Mutations in a minibinder against a Bursaphelenchus DUF4440 protein

The target is a DUF4440 domain-containing protein from Bursaphelenchus, possibly a single domain of it.

Target sequence: MGFSTEEVEKLLQIVEKRQDHGFENKDLDEIASTYAENAVLIHKDNSVVRGNKAIADSFAAFFGVKFEVEKNAAYDINKGEYLMRKGRFRLPGKEWFNFMQLHEKQLNGEYLIIHDEFEFKQ

Starting minibinder: MKKEELFDKYMEMLFRIAREVYKSMKKQGKEQGLTEEEIEREWEEFTRYFFKGGFDLFDVLYP

In silico complex, binder last:
């Protein structure tokens, strides 16, 4: 049985809040824990970062930056096998950039990001 | 297992995931008020980057 929009939002908020907490506290291990071990991060201008630790490390340069974030559409995929979050982010007063995160249900029932992609132009 | 067979199984997994995503985008995107054009645009963008990431990861997993 598939998940309702409300159920998807509730499940995604668990991992998203853990990631937010990691950024707030500059905790790279906590940020990495929101990604699957073999996750990929795609910068849409043709760069790829592989692995949860490397992905978290790549975000260290943005510690202390106050992005505005809007979490938009969320999808249930194959009865909770995957959950997809789409959204956008920006520096205050600057243009919005899109992001998308695909989460996979783990053996212990939590959802971790397996594919993360975003736009960003200076 | 031969690299050829690993590649075939890996691609099958990526295509299966992509098909499930498409089904969800068509159904839930419409329910969320997206037009068919918006849904197809999201699908094109998803496939472009999902397969880019998948191909890049295959070379790491099966050197």
């Amino acid at each position: 049985m598939g998940f309702s929009t409300e159920e998807v939002e509730k499940l995604l908020q668990i991992v998203e809040k853990r990631q937010d907490h990691g950024f707030e506290n500059k905790d790279l291990d906590e940020i990495a824990s929101t990604y699957a071990e073999n996750a990929v991060l795609i910068h849409k201008d043709n760069s790829v970062v592989r692995g949860n630790k490397a992905i978290a490390d790549s975000f260290a340069a943005f510690f202390g930056v106050k992005f505005e974030v809007e979490k938009n559409a969320a999808y249930d995929i194959n009865k909770g096998e995957y959950l997809m979050r789409k959204g956008r982010f920006r520096l205050p007063g600057k243009e919005w950039f899109n992001f998308m995160q695909l989460h996979e249900k783990q053996l212990n029932g939590e959802y971790l990001i397996i594919h993360d992609e975003f736009e960003f132009k200076q | 297992m031969k690299k050829e067979e690993l590649f075939d199984k890996y691609m099958e997994m990526l295509f299966r995931i992509a098909r499930e995503v498409y089904k969800s985008m068509k159904k839930q995107g419409k329910e969320q008020g997206l037009t068919e054009e918006e849904i197809e645009r999201e699908w094109e963008e998803f496939t472009r980057y999902f397969f880019k990431g998948g191909f890049d990861l295959f070379d790491v997993l099966y050197p």

All structures and effects described here are computed predictions, and none has been confirmed by experiment.

Variant 1. D56->P, in the binder's second helix, gives a predicted loss. The aspartate lies against target V48 and R50 and forms a salt bridge with the arginine, whereas proline only grazes R50. Both the missing polar partner for R50 and proline's tendency to disrupt helices may contribute. The starting design remains the incumbent, the best design so far.

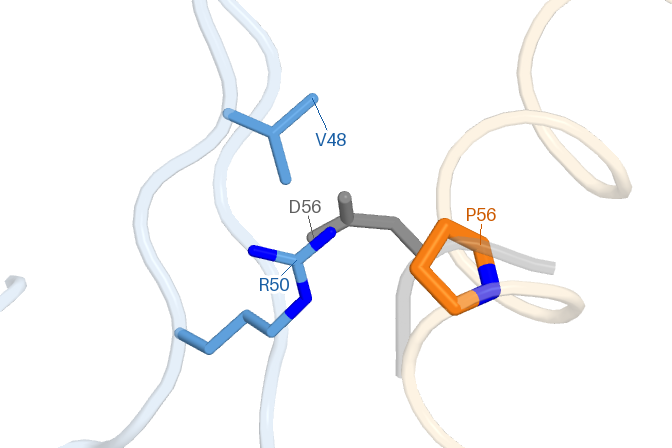
D56->P beside target V48 and R50, with the old side chain in gray, the new one in orange and target residues in blue. In every panel, a dashed line is a polar contact in that particular model; the text counts only contacts that most of the models share.

Variant 2. R16->Y, in the first helix, leaves the prediction essentially unchanged. Arginine makes a salt bridge with target E81 and a hydrogen bond to target Y82. Tyrosine instead rests against E81 and hydrogen-bonds to it and to target N78. A long neutral side chain with a polar tip can apparently stand in for the charged one, but the incumbent is kept.

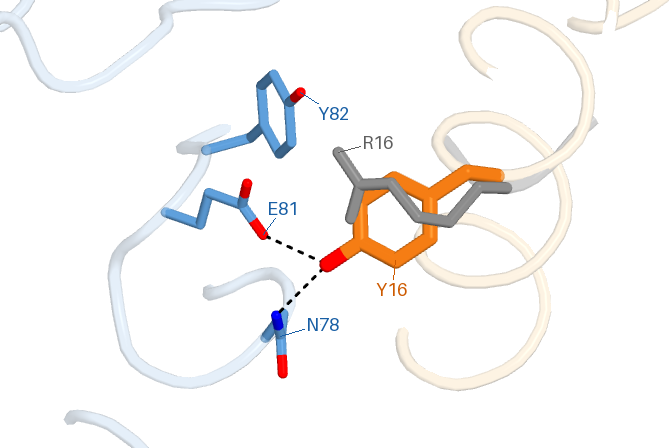
R16->Y with target N78, E81 and Y82.

Variant 3. F46->Y, in the second helix, produces a large predicted loss and is discarded. The phenylalanine sits against target M84 and M100, and with tyrosine no reliable complex emerges. The only chemical difference is a hydroxyl, which plausibly finds neither room nor a hydrogen-bonding partner among these nonpolar side chains.

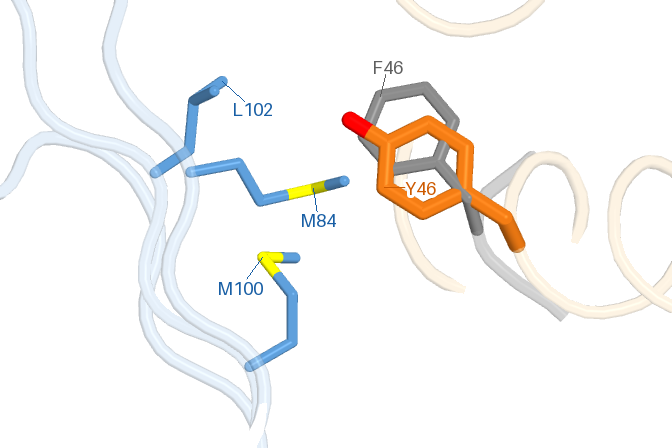
F46->Y with target M84, M100 and L102.

Variant 4. F50->M, one turn further along, is a predicted loss. Phenylalanine packs against target H115, and methionine reaches both H115 and target M100. Binder L6 and Y10 also pick up contacts, but binder F46 loses M100 and binder S24 loses target I77. The rigid ring may support the surrounding packing better than a flexible chain does, and the incumbent retains it.

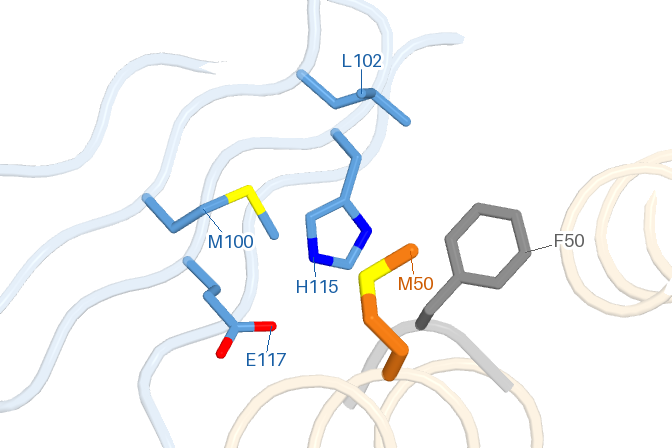
F50->M with target M100, L102, H115 and E117.

Variant 5. E20->L, in the first helix, brings a predicted gain. Both side chains lie against target N78, a loop residue. Elsewhere, binder Y49 acquires a hydrogen bond to target D45, and binder R16 loses its bond to target Y82. Leucine may suit the site because it offers nonpolar surface and removes a negative charge near target E81. This variant becomes the incumbent.

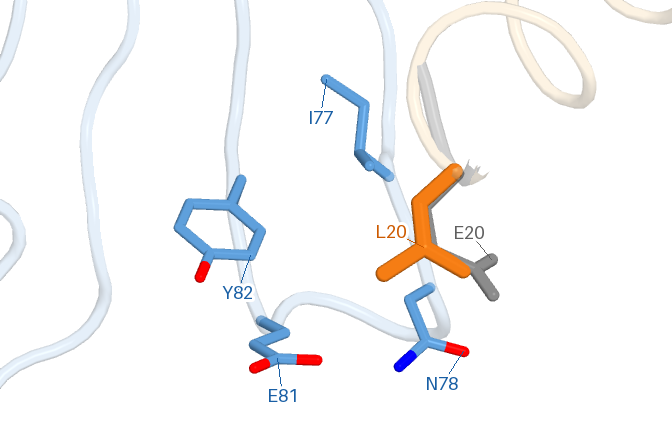
E20->L with target I77, N78, E81 and Y82.

Variant 6. K52->W, in the second helix, makes no appreciable difference to the prediction. The lysine only brushes target V48, while tryptophan spreads over target I42, S47 and V48. Meanwhile binder Q32 loses its hydrogen bond to the backbone of target A74. The broader contact yields no net benefit, so lysine stays.

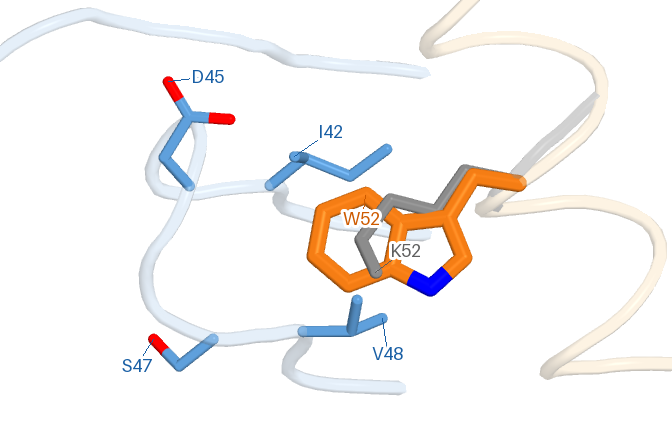
K52->W with target I42, D45, S47 and V48.

Variant 7. Y49->K, also in the second helix, results in a predicted loss and is dropped. Tyrosine covers target I42 and K44 and hydrogen-bonds to target D45. Lysine keeps I42 and touches target E117, but gives up K44 and D45. The salt bridge from binder E45 to K44 also disappears, as does the hydrogen bond from binder E42 to target Y75. A positive side chain is probably a poor replacement for the ring beside K44.

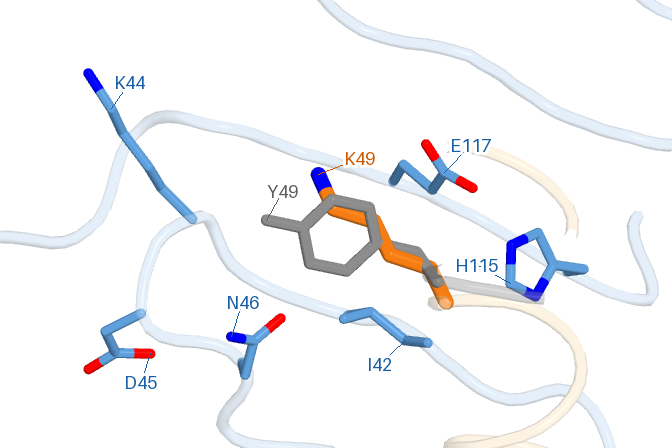
Y49->K with target I42, K44, D45 and E117.

Variant 8. With Y49->F, the predicted loss is large. Phenylalanine cannot make the hydroxyl's bond to target D45, and the binder adopts a different pose. The ring leaves target I42 and lies against target K44, N98, F99, M100, E117 and E119, while its backbone hydrogen-bonds to K44. In the first helix, binder S24, M25 and Q28 each lose packing. The hydroxyl may help fix the binder's position, and tyrosine is retained.

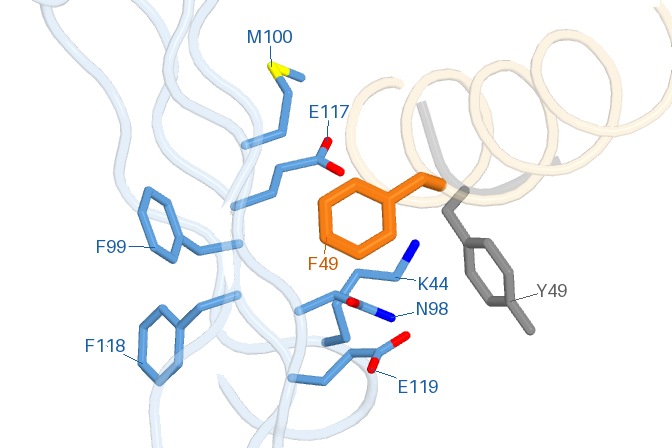
Y49->F with target K44, N98, F99, M100, E117 and E119, showing the old binder laid onto the new pose.

Variant 9. S24->W, in the first helix, leads to a large predicted loss. Serine hydrogen-bonds to the backbone of target D76 and nestles against target I77, while the tryptophan variant has no dependable placement on the target. A side chain as short as serine reaches the target backbone only where the chains are close, so an indole probably does not fit. The incumbent stands.

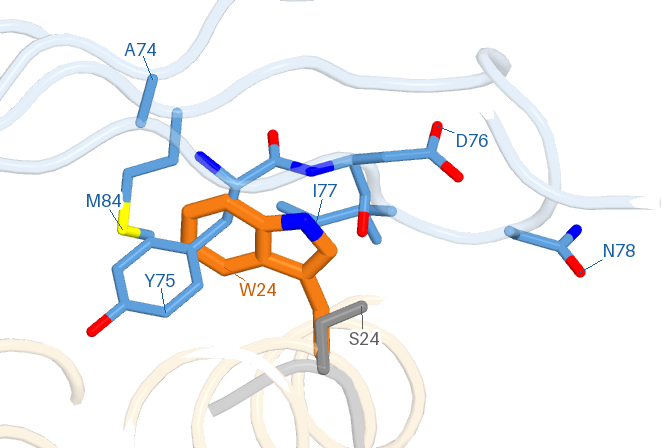
S24->W with target Y75, D76 and I77, showing the variant laid onto the earlier design's pose.

Variant 10. E45->R, in the second helix, incurs a large predicted loss and is set aside. Glutamate forms a salt bridge with target K44, although it also lies near the like charge of target E119. Arginine pairs with E119 instead, and binder Y49 loses its bond to target D45. The pairing with K44 seems to matter more than relief of the nearby repulsion.

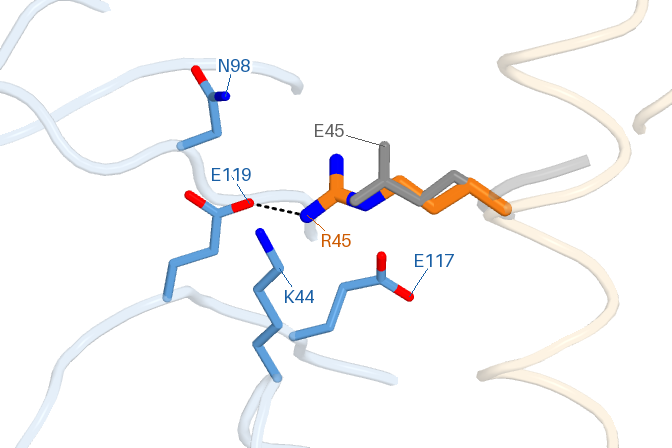
E45->R with target K44, E117 and E119.

Variant 11. S24->V registers a predicted loss. Valine packs against target Y75 and I77 but cannot make serine's hydrogen bond to the backbone of target D76. Binder Q28 loses its bond to that backbone too, and binder V21 and M25 lose target I77 and M84, respectively. New contacts from binder Q32, K52 and L57 do not compensate. The site appears to favor a small hydrogen-bond donor, and serine is kept.

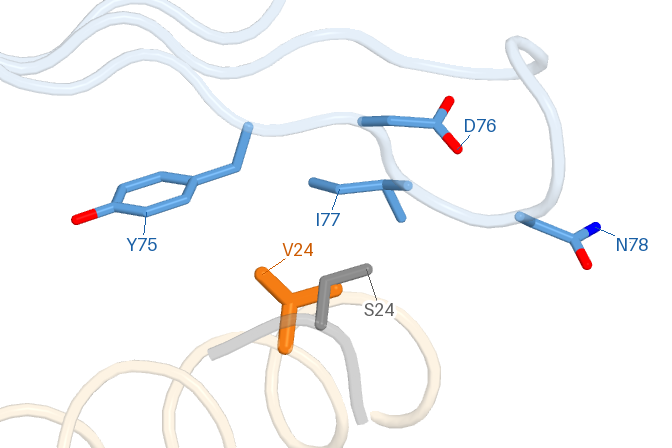
S24->V with target Y75, D76 and I77.

Variant 12. R16->N causes a large predicted loss and is not carried forward. Arginine's salt bridge with target E81 is gone, asparagine makes no lasting contact with the target, and binder Q28 no longer packs against target D76. Since tyrosine was tolerated here, charge alone cannot be the explanation. Asparagine's short reach and low helix propensity are possible causes.

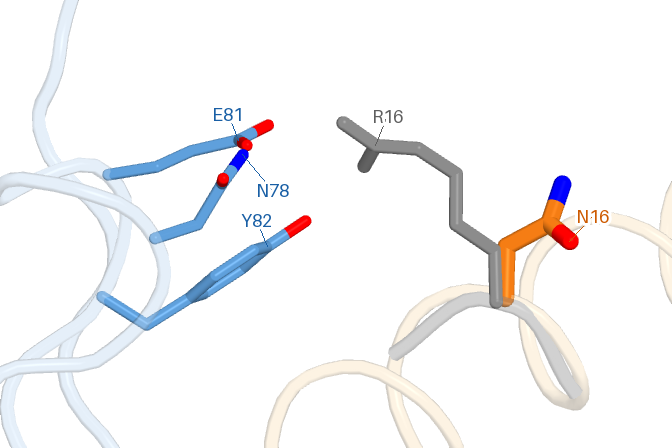
R16->N with target N78, E81 and Y82.

Variant 13. E42->D, in the second helix, yields a predicted gain. Glutamate hydrogen-bonds to target Y75, whereas aspartate lies against target K86 and forms a salt bridge with it. Binder F46 also reaches target H115, and binder E45 is no longer close to target E119. The shorter side chain seems to put the same charge in a better position for K86. The new incumbent carries L20 and D42.

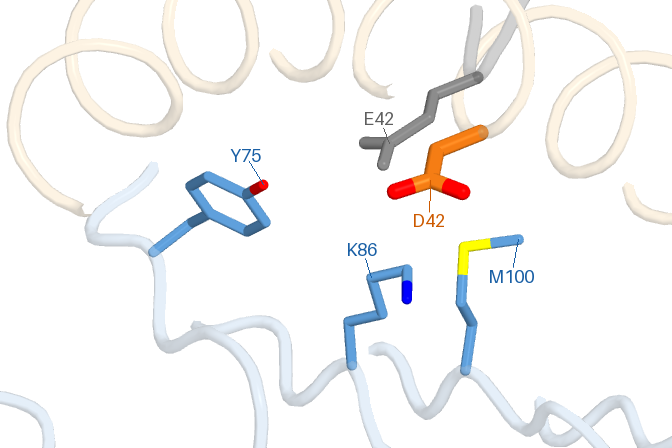
E42->D with target Y75, K86 and M100.

Variant 14. R16->K is neutral in the prediction, and arginine is retained. Lysine holds no persistent contact with the target, so the salt bridge with target E81 appears dispensable. The contacts therefore do not explain why lysine is tolerated and asparagine is not. A longer side chain that is more compatible with a helix would account for arginine, tyrosine and lysine alike, though this remains an inference.

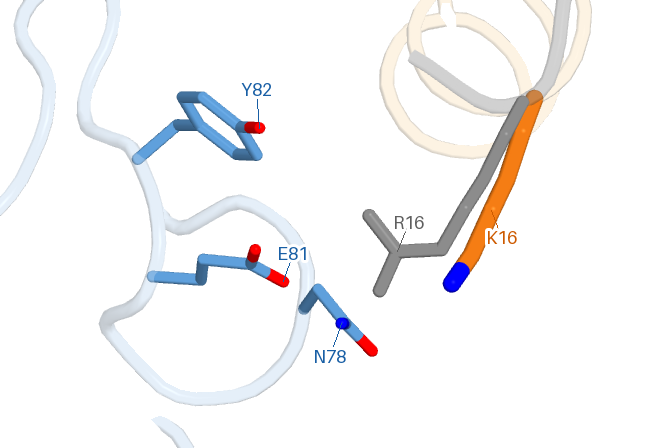
R16->K with target N78, E81 and Y82.

Variant 15. For E45->K, the result is a large predicted loss. The salt bridge with target K44 gives way to a glancing contact with target E117, and binder F46 loses target H115. Lysine and arginine both place a positive charge where glutamate pairs with K44, which likely explains their shared outcome. The incumbent keeps glutamate.

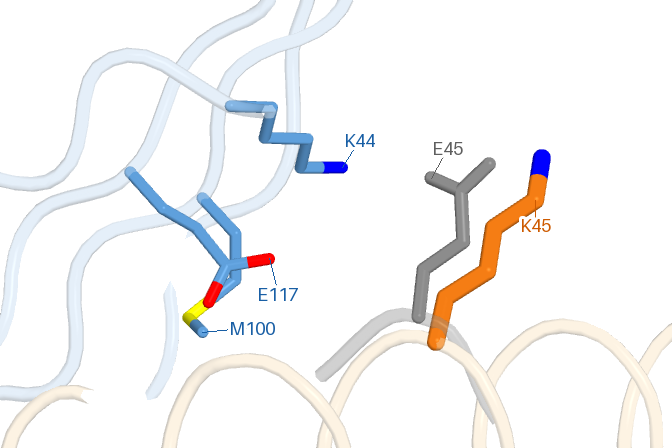
E45->K with target K44, M100 and E117.

Variant 16. V60->A, near the end of the second helix, delivers a predicted gain. Valine and alanine both lie against target R50, and the other contacts are unchanged, so they offer no explanation. Alanine may be the better helix former here, or may leave R50 more room. A60 joins L20 and D42 in the incumbent.

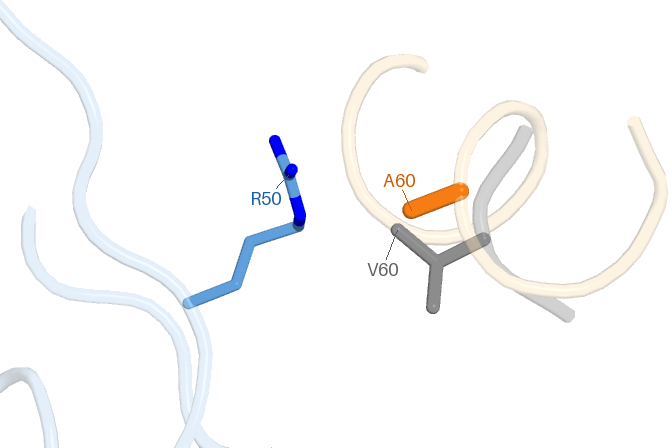
V60->A with target R50.

Variant 17. V21->A, in the first helix, shows neither a predicted gain nor a loss. Valine packs against target I77 and M84, which alanine only skims, while binder F50 gains contact with target L102. Neighboring residues may make up for the smaller side chain. The incumbent is unchanged.

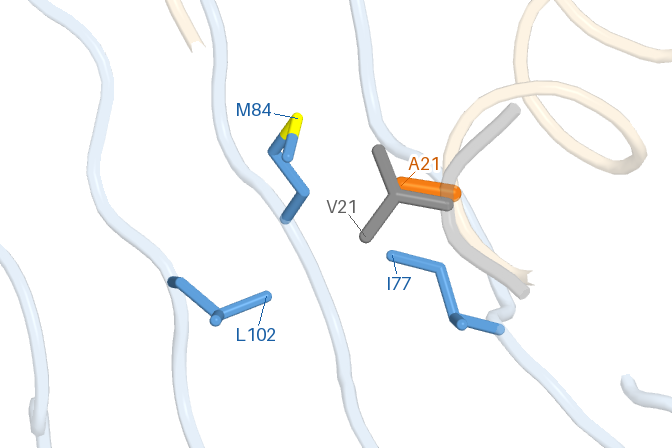
V21->A with target I77, M84 and L102.

Variant 18. D56->S leaves the prediction about level, and aspartate stays. Serine trades the salt bridge with target R50 for a hydrogen bond and no longer packs against target V48. Binder L57 gains contact with R50, and binder Y49 loses target E117. Set beside the proline variant, this suggests that a neutral polar partner for R50 suffices, provided the helix is undisturbed.

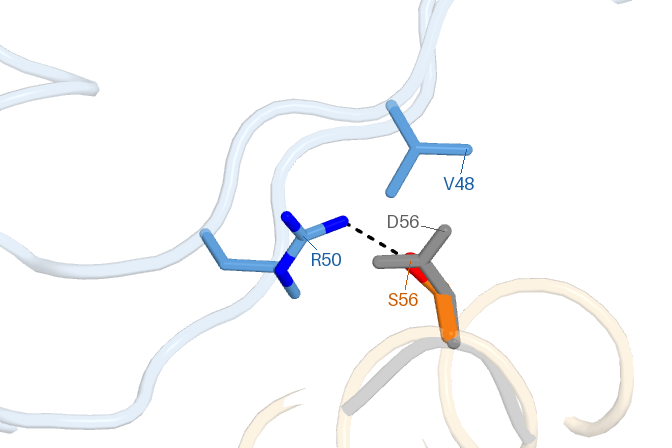
D56->S with target V48 and R50.

Variant 19. V21->Y comes out as a large predicted loss and is discarded. Valine fits against target I77 and M84, but with tyrosine the binder finds no credible position on the target. Given that alanine is tolerated, the likely cause is a ring too bulky, or a hydroxyl too polar, for this nonpolar site.

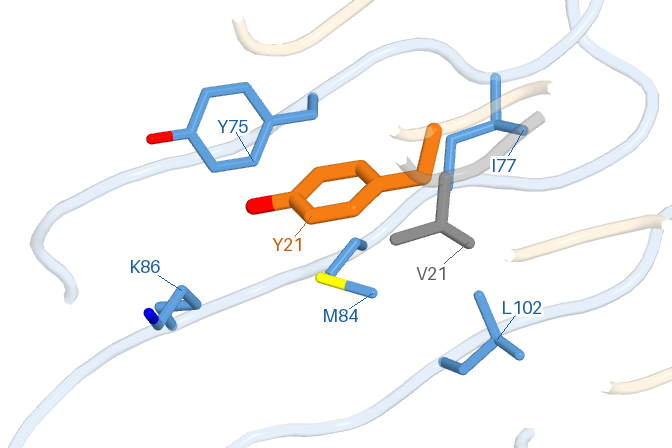
V21->Y with target Y75, I77, M84, K86 and L102.

The best design overall carries E20->L, E42->D and V60->A. It shows a large predicted gain over the starting design, and its interface is modelled with confidence.

Final minibinder: MKKEELFDKYMEMLFRIARLVYKSMKKQGKEQGLTEEEIERDWEEFTRYFFKGGFDLFDALYP

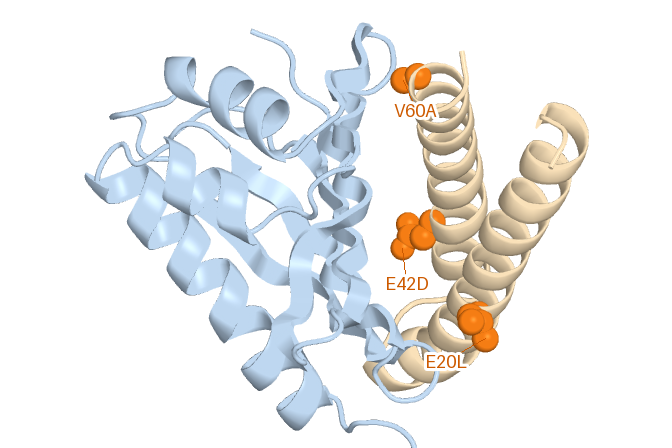
The whole final complex, with the target in pale blue, the binder in pale orange and the side chains that differ from the start as orange spheres.

The predictions favor a binder that covers the nonpolar face of the target's strands without crowding it. Binder position 46 prefers phenylalanine to tyrosine against target M84, M100, L102 and H115, and position 50 prefers phenylalanine to methionine against H115. Position 21 calls for a small nonpolar residue facing target I77 and M84. Position 24 favors serine, which, like binder Q28, hydrogen-bonds to the backbone of target D76. Position 49 favors tyrosine, hydroxyl included, beside target I42 and K44.

Around this center, the predictions favor acidic residues opposite the target's lysines: aspartate at binder position 42 for K86, and glutamate at 45 for K44. Leucine is preferred at 20, against target N78, and alanine at 60, against target R50. Other binder positions are more permissive. Position 56 accepts aspartate or serine, position 16 accepts arginine, lysine or tyrosine, and position 52 gains nothing from tryptophan.

The changes the predictions most disfavor are bulky aromatics at binder positions 21 and 24, a positive charge at 45, a hydroxyl added at 46, phenylalanine at 49 and asparagine at 16. Valine at 24, lysine at 49, methionine at 50 and proline at 56 carry smaller but clear predicted losses.